The starting design was a nanobody modelled against the FAD assembly factor SdhE from Sterolibacterium. Its CDR3 loop lay along a target helix bearing an exposed tryptophan and several arginines, with CDR1, CDR2 and the framework completing the interface.

Target sequence: MNMNPPVLSPGRLRWHSRRALLELDLVLERFWQRQEQDGKPLDDEQAQILGELLQLEDHDLWDMLCGRQAVADPRWQALVATLAKV

Starting binder: QVQLVESGGGLVQAGGSLRLSCAASGNIPSSTYTGWYRQTPGSQRELVATIRSEGGDYAGNTNYVDSVKGRFTISGDNAKNTVYLQMSSLKPEDTAVYYCNLDQFDEATEDYYEYWGQGTQVTVSS

Here is the predicted structure of the unmutated complex.
């Protein structure tokens, strides 16, 4: 049985995007600003993946975004690429 | 609703000090993320410093951009719903409008709110 966690609300995802590592916080803030400008909410799959990424420790997520660490899950690849380009 | 009012800006000579205040009014929940930003004409706002409140306590959760480390200190006073930016050893390049930002997450409704002040001018003369 696949026991995926529930999809987090947009508000909770936005709150979990505020990080102690400054460089990561700035990337996530730019991501959310672009999401708001586009007016297109994340679909359930994107929200699930973002929730999974936000569970990573700051330095692990940052290293993946900047290319020092491989993307651990193929499902994450598109969103990681998006975050890396914000 | 939350309203933010910045104060403490002004004209100061290089090497001087100012303390900016960001007073929040309204219902402030225990979990907040507050930042000071600054902007010069023709440029985007840039982050200066951040502080996070966990359970109403500001201790230990601060960050600074490299250009202000050692000169600026962000702090909070939960009893006054106020965040401060103590600026020392001011330089002409610190001249900008300083904005306070507060992000708020309501655990009960899961709503996220973002608030900004109107800004306070800091001018550092050479």
């Amino acid at each position: 049985m696949n026991m995926n966690p529930p999809v987090l609300s947009p508000g909770r995802l936005r709150w979990h995007s505020r990080r102690a590592l400054l460089e990561l916080d700035l990337v996530l803030e730019r991501f959310w600003q672009r999401q708001e400008q586009d007016g297109k909410p994340l679909d359930d799959e994107q929200a699930q993946i973002l929730g999974e990424l936000l569970q990573l420790e700051d330095h692990d997520l940052w290293d993946m975004l900047c290319g020092r660490q491989a993307v651990a899950d193929p499902r994450w690849q598109a969103l990681v690429a998006t975050l890396a380009k914000v | 609703q939350v309203q933010l009012v910045e104060s403490g800006g002004g004209l100061v000579q290089a090497g001087g000090s100012l303390r900016l205040s960001c007073a929040a009014s309204g219902n402030i929940p225990s979990s907040t993320y507050t930042g000071w930003y600054r902007q010069t004409p023709g440029s985007q706002r840039e982050l200066v410093a951040t502080i996070r409140s966990e359970g109403g306590d500001y201790a230990g959760n601060t960050n600074y951009v490299d250009s202000v480390k050692g000169r600026f200190t962000i702090s909070g006073d939960n009893a006054k719903n106020t965040v401060y930016l103590q600026m020392s050893s001011l330089k002409p390049e610190d001249t900008a409008v300083y904005y306070c930002n507060l992000d708020q997450f309501d655990e009960a409704t899961e709503d996220y709110y973002e608030y900004w002040g109107q800004g306070t001018q800091v001018t550092v003369s050479s």

All structures and changes in binding came from computational prediction, and none was measured. Numbering runs sequentially along each chain, without an antibody scheme.

The binder's Ser31, Tyr33, Phe105 and Tyr112 surrounded the target's Trp15, while acidic CDR3 residues paired with the target's Arg12, Arg14 and Arg18. Each variant was made by editing the best binder so far, called the parent.

The first variant changed tyrosine 33 to glutamine and tyrosine 112 to glutamate. Tyr33 had rested on the target's Trp15 and Arg18 and hydrogen-bonded to its Asp25; Tyr112 had covered its Gly11, Arg14 and Trp15. The edits left the predicted hold far looser. No reliable pose emerged, plausibly because two rings had been removed from around the target's tryptophan.

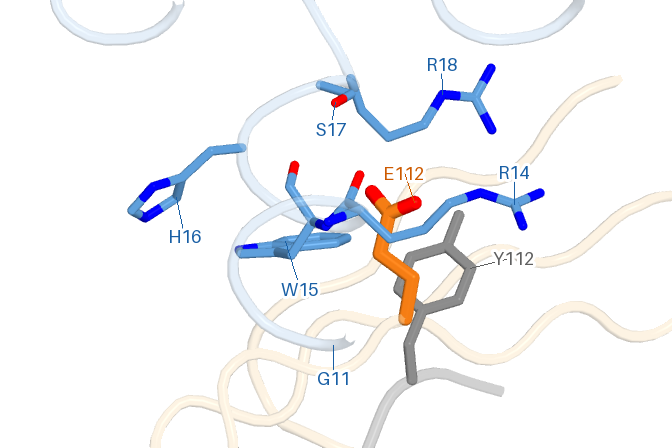
Tyrosine 112 to glutamate is laid onto the parent's pose, with the old side chain gray, the new one orange and target residues, including Arg14 and Trp15, blue. Dashes in these pictures mark polar contacts in a single prediction; some don't hold up in repeat predictions, and the text doesn't count them.

Next came glutamate 110 to tryptophan and glutamate 114 to glutamine. Glu110 had engaged the target's Ser9 and Arg12, and Glu114 its Arg14. Modelling suggested much looser binding. The binder's placement became uncertain, perhaps through lost salt bridges or the added bulk.

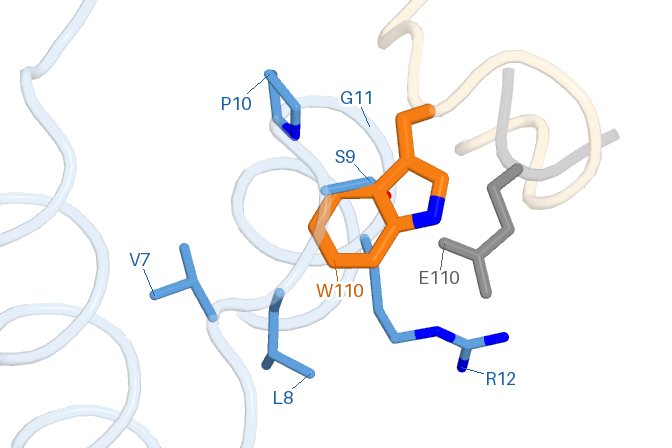
Glutamate 110 to tryptophan is shown on the parent's pose near target Ser9 and Arg12.

Another variant combined serine 31 to valine, aspartate 103 to glutamate and tyrosine 112 to valine. Ser31 and Tyr112 had touched target Trp15, and Asp103 had paired with target Arg18. Introducing these edits sharply decreased predicted affinity. There was no dependable structure, though valine probably could not cover the surface that tyrosine had.

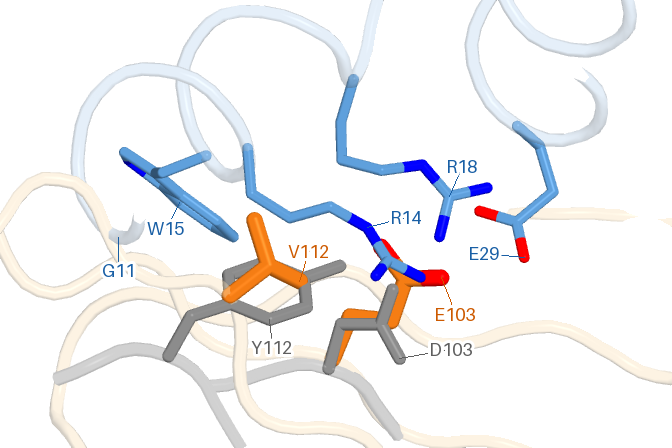
Tyrosine 112 to valine and aspartate 103 to glutamate appear on the parent's pose beside target Trp15 and Arg18.

Arginine 52 to glycine was paired with tyrosine 112 to isoleucine. Arg52 had leaned on target Arg18 and hydrogen-bonded to its backbone, while Tyr112 had lain along the helix. This made for a far worse predicted binder. Its contacts could not be assigned, but a more flexible CDR2 and the missing ring may both have mattered.

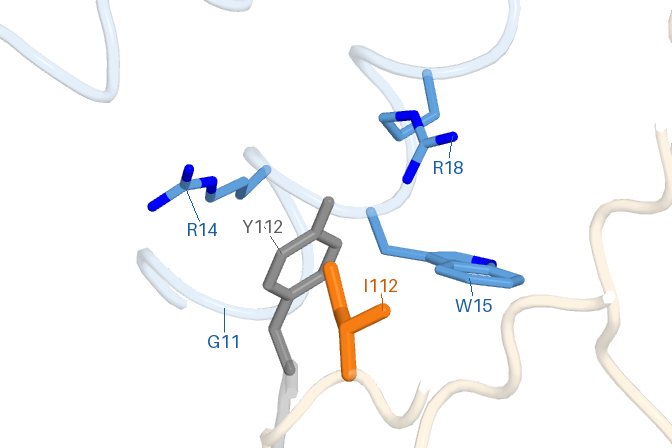
Tyrosine 112 to isoleucine is shown with target Gly11, Arg14, Trp15 and Arg18.

Phenylalanine 105 to methionine, glutamate 110 to aspartate and tyrosine 112 to glutamate followed. Both rings had contacted target Gly11 and Trp15, and Glu110 had reached target Ser9 and Arg12. The computed effect on binding was a large reduction. No convincing pose remained, suggesting that extra negative charge could not replace aromatic packing.

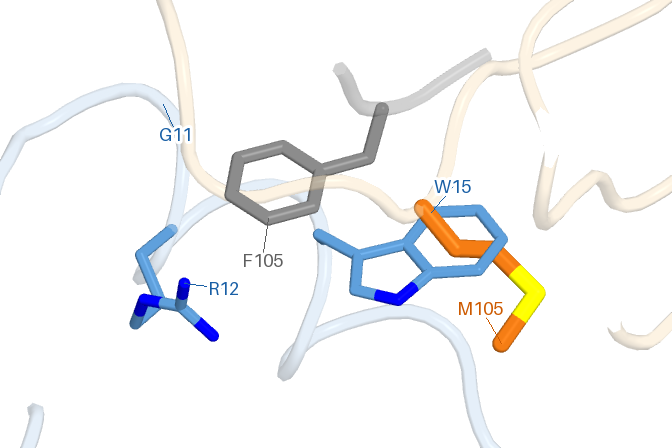
Phenylalanine 105 to methionine is laid onto the parent's pose by target Gly11, Arg12 and Trp15.

The next edits were tyrosine 33 to serine, arginine 52 to leucine and phenylalanine 105 to glutamine. Tyr33 and Arg52 had met target Arg18, and both rings had met target Trp15. Predicted affinity afterwards was greatly reduced. The complex was poorly defined, possibly because polar replacements suited the tryptophan's broad face badly.

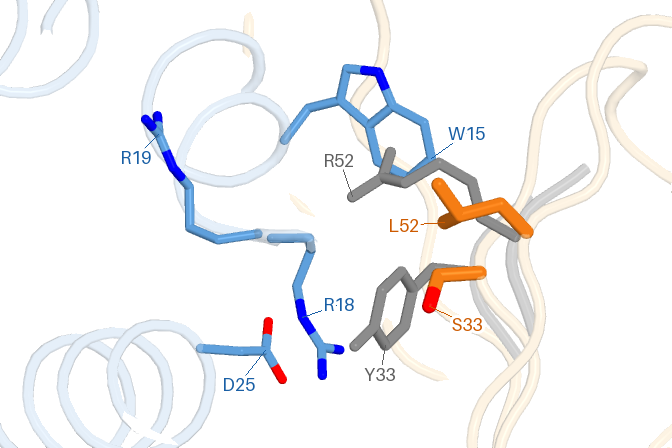
Tyrosine 33 to serine and arginine 52 to leucine appear on the parent's pose near target Trp15, Arg18 and Asp25.

Proline 29 to phenylalanine in CDR1 and aspartate 57 to serine in CDR2 altered residues with no consistent target contact. They left the predicted hold tighter, and this variant became the parent. Neither new residue made steady contact either, so the contacts did not explain the gain.

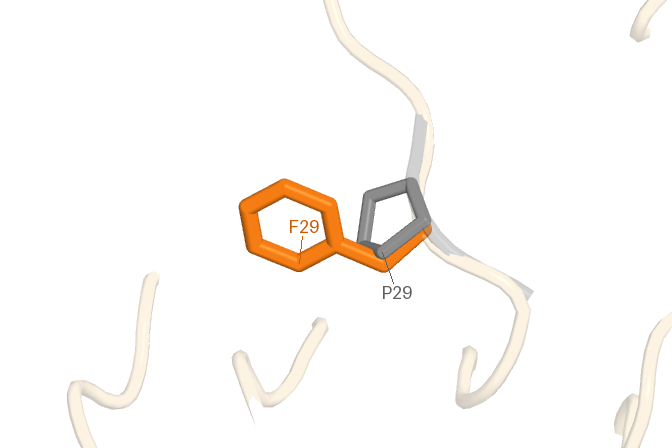
Proline 29 to phenylalanine is shown with no target residue close enough to draw.

Arginine 52 to isoleucine and tyrosine 112 to asparagine replaced one residue touching target Arg18 and another touching target Arg14 and Trp15. The modelled complex suggested far looser binding. The binder sat differently, with Ile52 grazing target Arg14 and Trp15 and Asn112 against target Arg12. The old side chains had probably helped set its orientation.

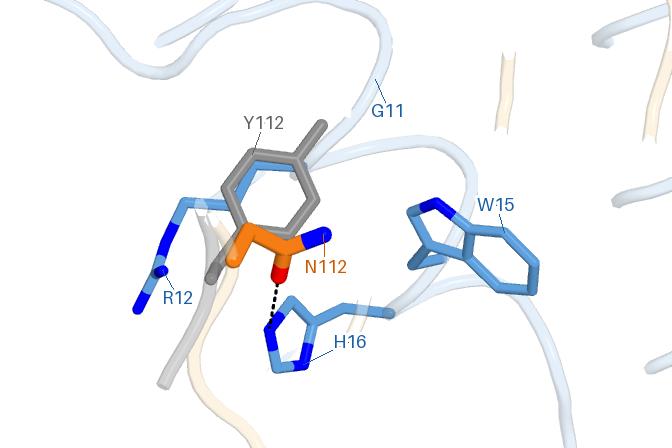
Tyrosine 112 to asparagine is shown near target Arg12 and Trp15, with the parent laid onto the new pose.

In CDR1, serine 31 to aspartate accompanied threonine 32 to tyrosine. Ser31 had rested against target Trp15, which Thr32 only brushed. Introducing the pair increased predicted affinity, and both were kept. Each new residue only skimmed that tryptophan. The hydrogen bond to target Arg18's backbone passed from the binder's Arg52 to its Tyr33, and its Leu47 lost touch with target Leu22. A small resettling of CDR1 may have helped.

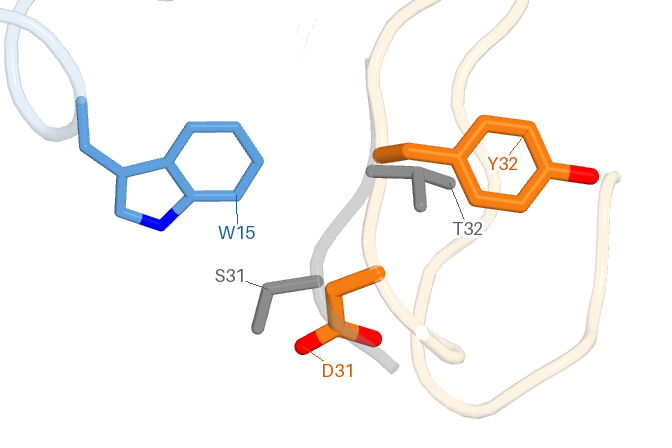
Serine 31 to aspartate and threonine 32 to tyrosine are shown beside target Trp15.

Then came tyrosine 33 to arginine, glutamine 104 to aspartate and glutamate 114 to aspartate. Tyr33 had held target Trp15 and Arg18, Gln104 had grazed that tryptophan, and Glu114 had paired with target Arg14. These made for a much worse predicted binder. The pose shifted: Arg33 lay against target Trp15 and bonded to its backbone, while neither new aspartate found a steady partner. The loss of framework contacts with target Leu22 and Leu26 probably added to the cost.

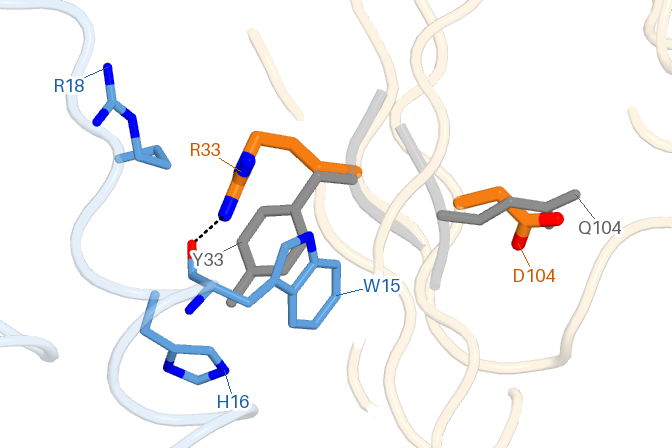
Tyrosine 33 to arginine and glutamine 104 to aspartate appear near target Trp15 and Arg18, with the parent laid onto the new pose.

A CDR3 variant carried alanine 108 to valine, tyrosine 113 to threonine and glutamate 114 to lysine. Only Glu114 had made steady contact, pairing with target Arg14 but lying near the like-charged target Glu36. The computed effect on binding was an improvement, giving a new parent. Lys114 formed a salt bridge with target Glu29, despite nearby target Arg14 and Arg18, and the binder's Tyr112 gained a hydrogen bond to that Arg18. Val108 and Thr113 had no steady partners, so the charge reversal was the likeliest cause, although it was never tested alone.

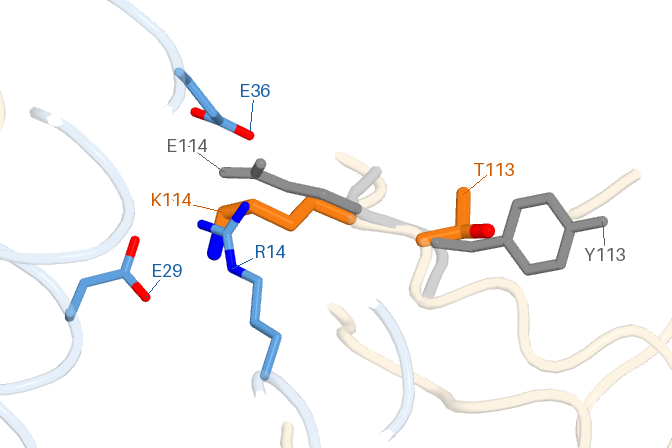
Glutamate 114 to lysine and tyrosine 113 to threonine are shown with target Arg14, Glu29 and Glu36.

Tyrosine 32 to phenylalanine, tyrosine 33 to phenylalanine and tyrosine 112 to arginine came together. All three tyrosines had touched target Trp15, Tyr32 only lightly. The edits left the expected hold far looser. No trustworthy pose was found. Arg112 may have been repelled by the target's arginines, though the lost hydroxyls could also have counted.

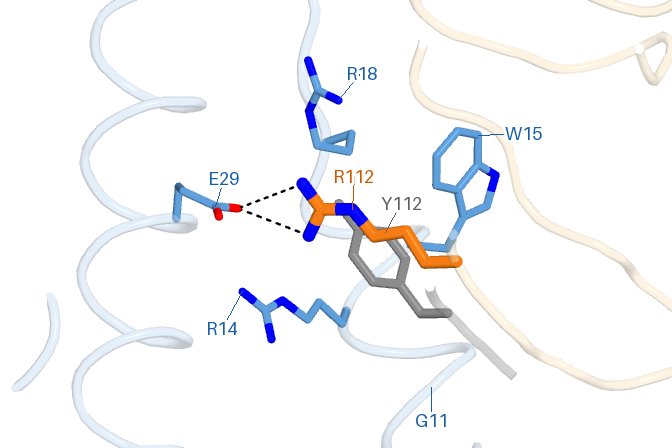
Tyrosine 112 to arginine is shown among target Arg14, Trp15, Arg18 and Glu29.

Another variant joined tyrosine 33 to arginine, phenylalanine 105 to methionine and glutamate 107 to arginine. The rings had flanked target Trp15, and Glu107 had paired with target Arg12. The modelled complex suggested looser binding. Arg33 and Met105 kept their predecessors' packing partners, and Arg33 formed a salt bridge with target Asp25, but Arg107 scarcely reached target Arg12. That lost pairing and repulsion between Arg33 and target Arg18 probably outweighed the new bridge.

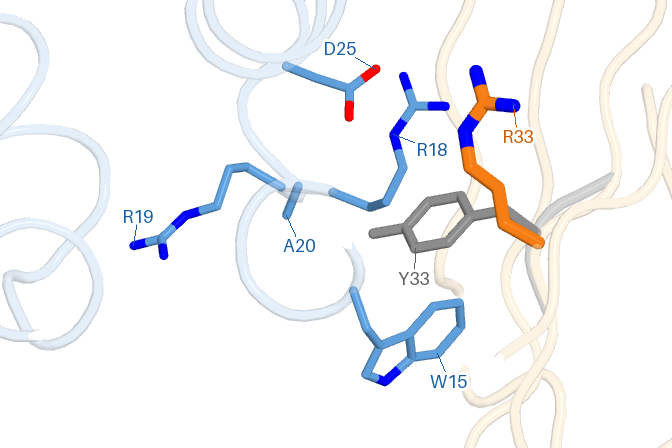
Tyrosine 33 to arginine is shown with target Trp15, Arg18 and Asp25.

Phenylalanine 105 to tyrosine was tried with glutamate 110 to threonine. Phe105 had covered target Gly11, Arg12 and Trp15, and Glu110 had engaged target Ser9 and Arg12. Introducing them decreased predicted affinity. Tyr105 kept the same neighbours and Thr110 still hydrogen-bonded to target Ser9, but target Arg12 lost its salt bridges to binder positions 107 and 110, a likely source of the decline.

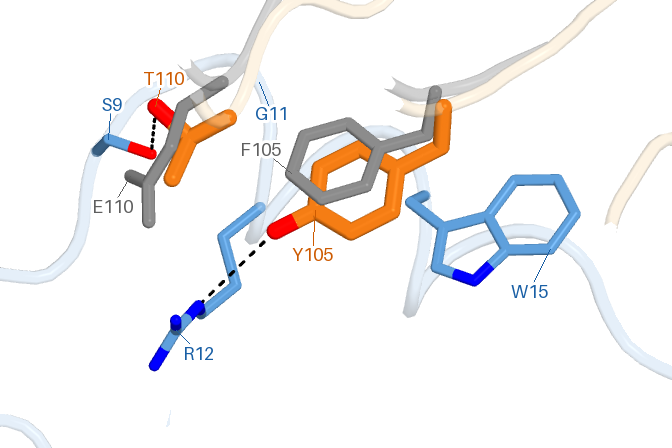
Phenylalanine 105 to tyrosine and glutamate 110 to threonine appear with target Ser9, Gly11, Arg12 and Trp15.

Aspartate 103 to threonine and tyrosine 112 to arginine replaced residues that had held target Arg18 by a salt bridge and a hydrogen bond, respectively. They made for a far worse predicted binder. It had no settled placement, plausibly because an acid was removed and a positive charge added beside a basic patch.

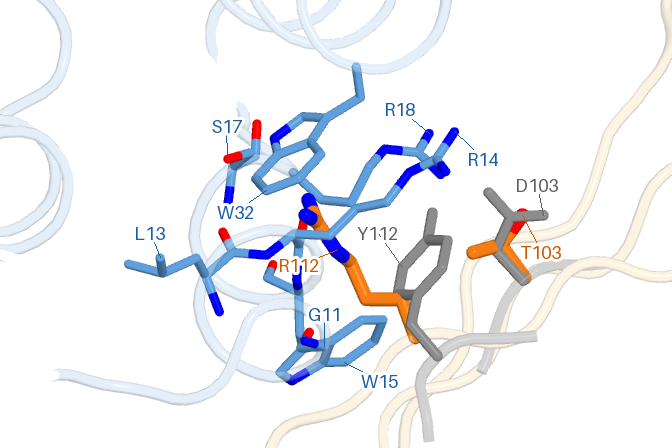
Tyrosine 112 to arginine and aspartate 103 to threonine are laid onto the parent's pose near target Arg14, Trp15 and Arg18.

Arginine 52 to proline was combined with glutamate 110 to leucine and tyrosine 112 to serine. In this parent, Arg52 and Tyr112 had touched target Trp15, and Glu110 target Ser9 and Arg12. The predicted effect on binding was a steep reduction. The pose was unresolved; lost packing, lost charge and backbone strain from proline were all possible causes.

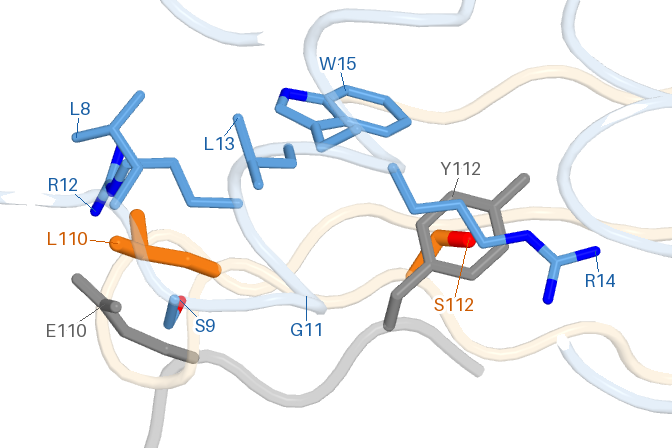
Tyrosine 112 to serine and glutamate 110 to leucine appear on the parent's pose by target Ser9, Arg12, Arg14 and Trp15.

The best design overall carried Phe29, Asp31, Tyr32, Ser57, Val108, Thr113 and Lys114. Its interface was confidently modelled, and its predicted binding was far better than at the start.

Final binder: QVQLVESGGGLVQAGGSLRLSCAASGNIFSDYYTGWYRQTPGSQRELVATIRSEGGSYAGNTNYVDSVKGRFTISGDNAKNTVYLQMSSLKPEDTAVYYCNLDQFDEVTEDYTKYWGQGTQVTVSS

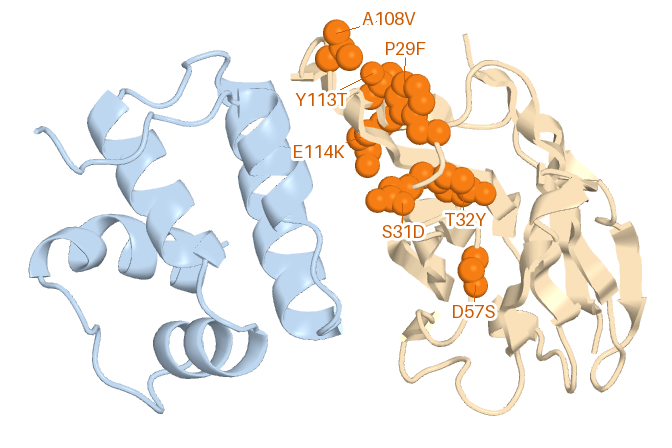
The whole final complex shows the target in pale blue, the binder in pale orange and the side chains that differ from the start as orange spheres.

The predictions favored aromatic side chains at binder positions 33, 105 and 112, gathered around target Trp15. They also favored acids facing the target's arginines: Asp103 for its Arg18, and Glu107 and Glu110 for its Arg12. Position 114 suited a lysine able to reach target Glu29, while the binder's Leu47, Arg52 and Asn63 supported the edge of the site.

Because edits always came in groups, these individual preferences remained inferences. Still, the predicted gains came from edits around an intact core, and every variant lacking Tyr112 fared far worse. The predictions argued against removing the binder's core rings, placing arginine at its positions 33 or 112, and giving up the acids that met target Arg12.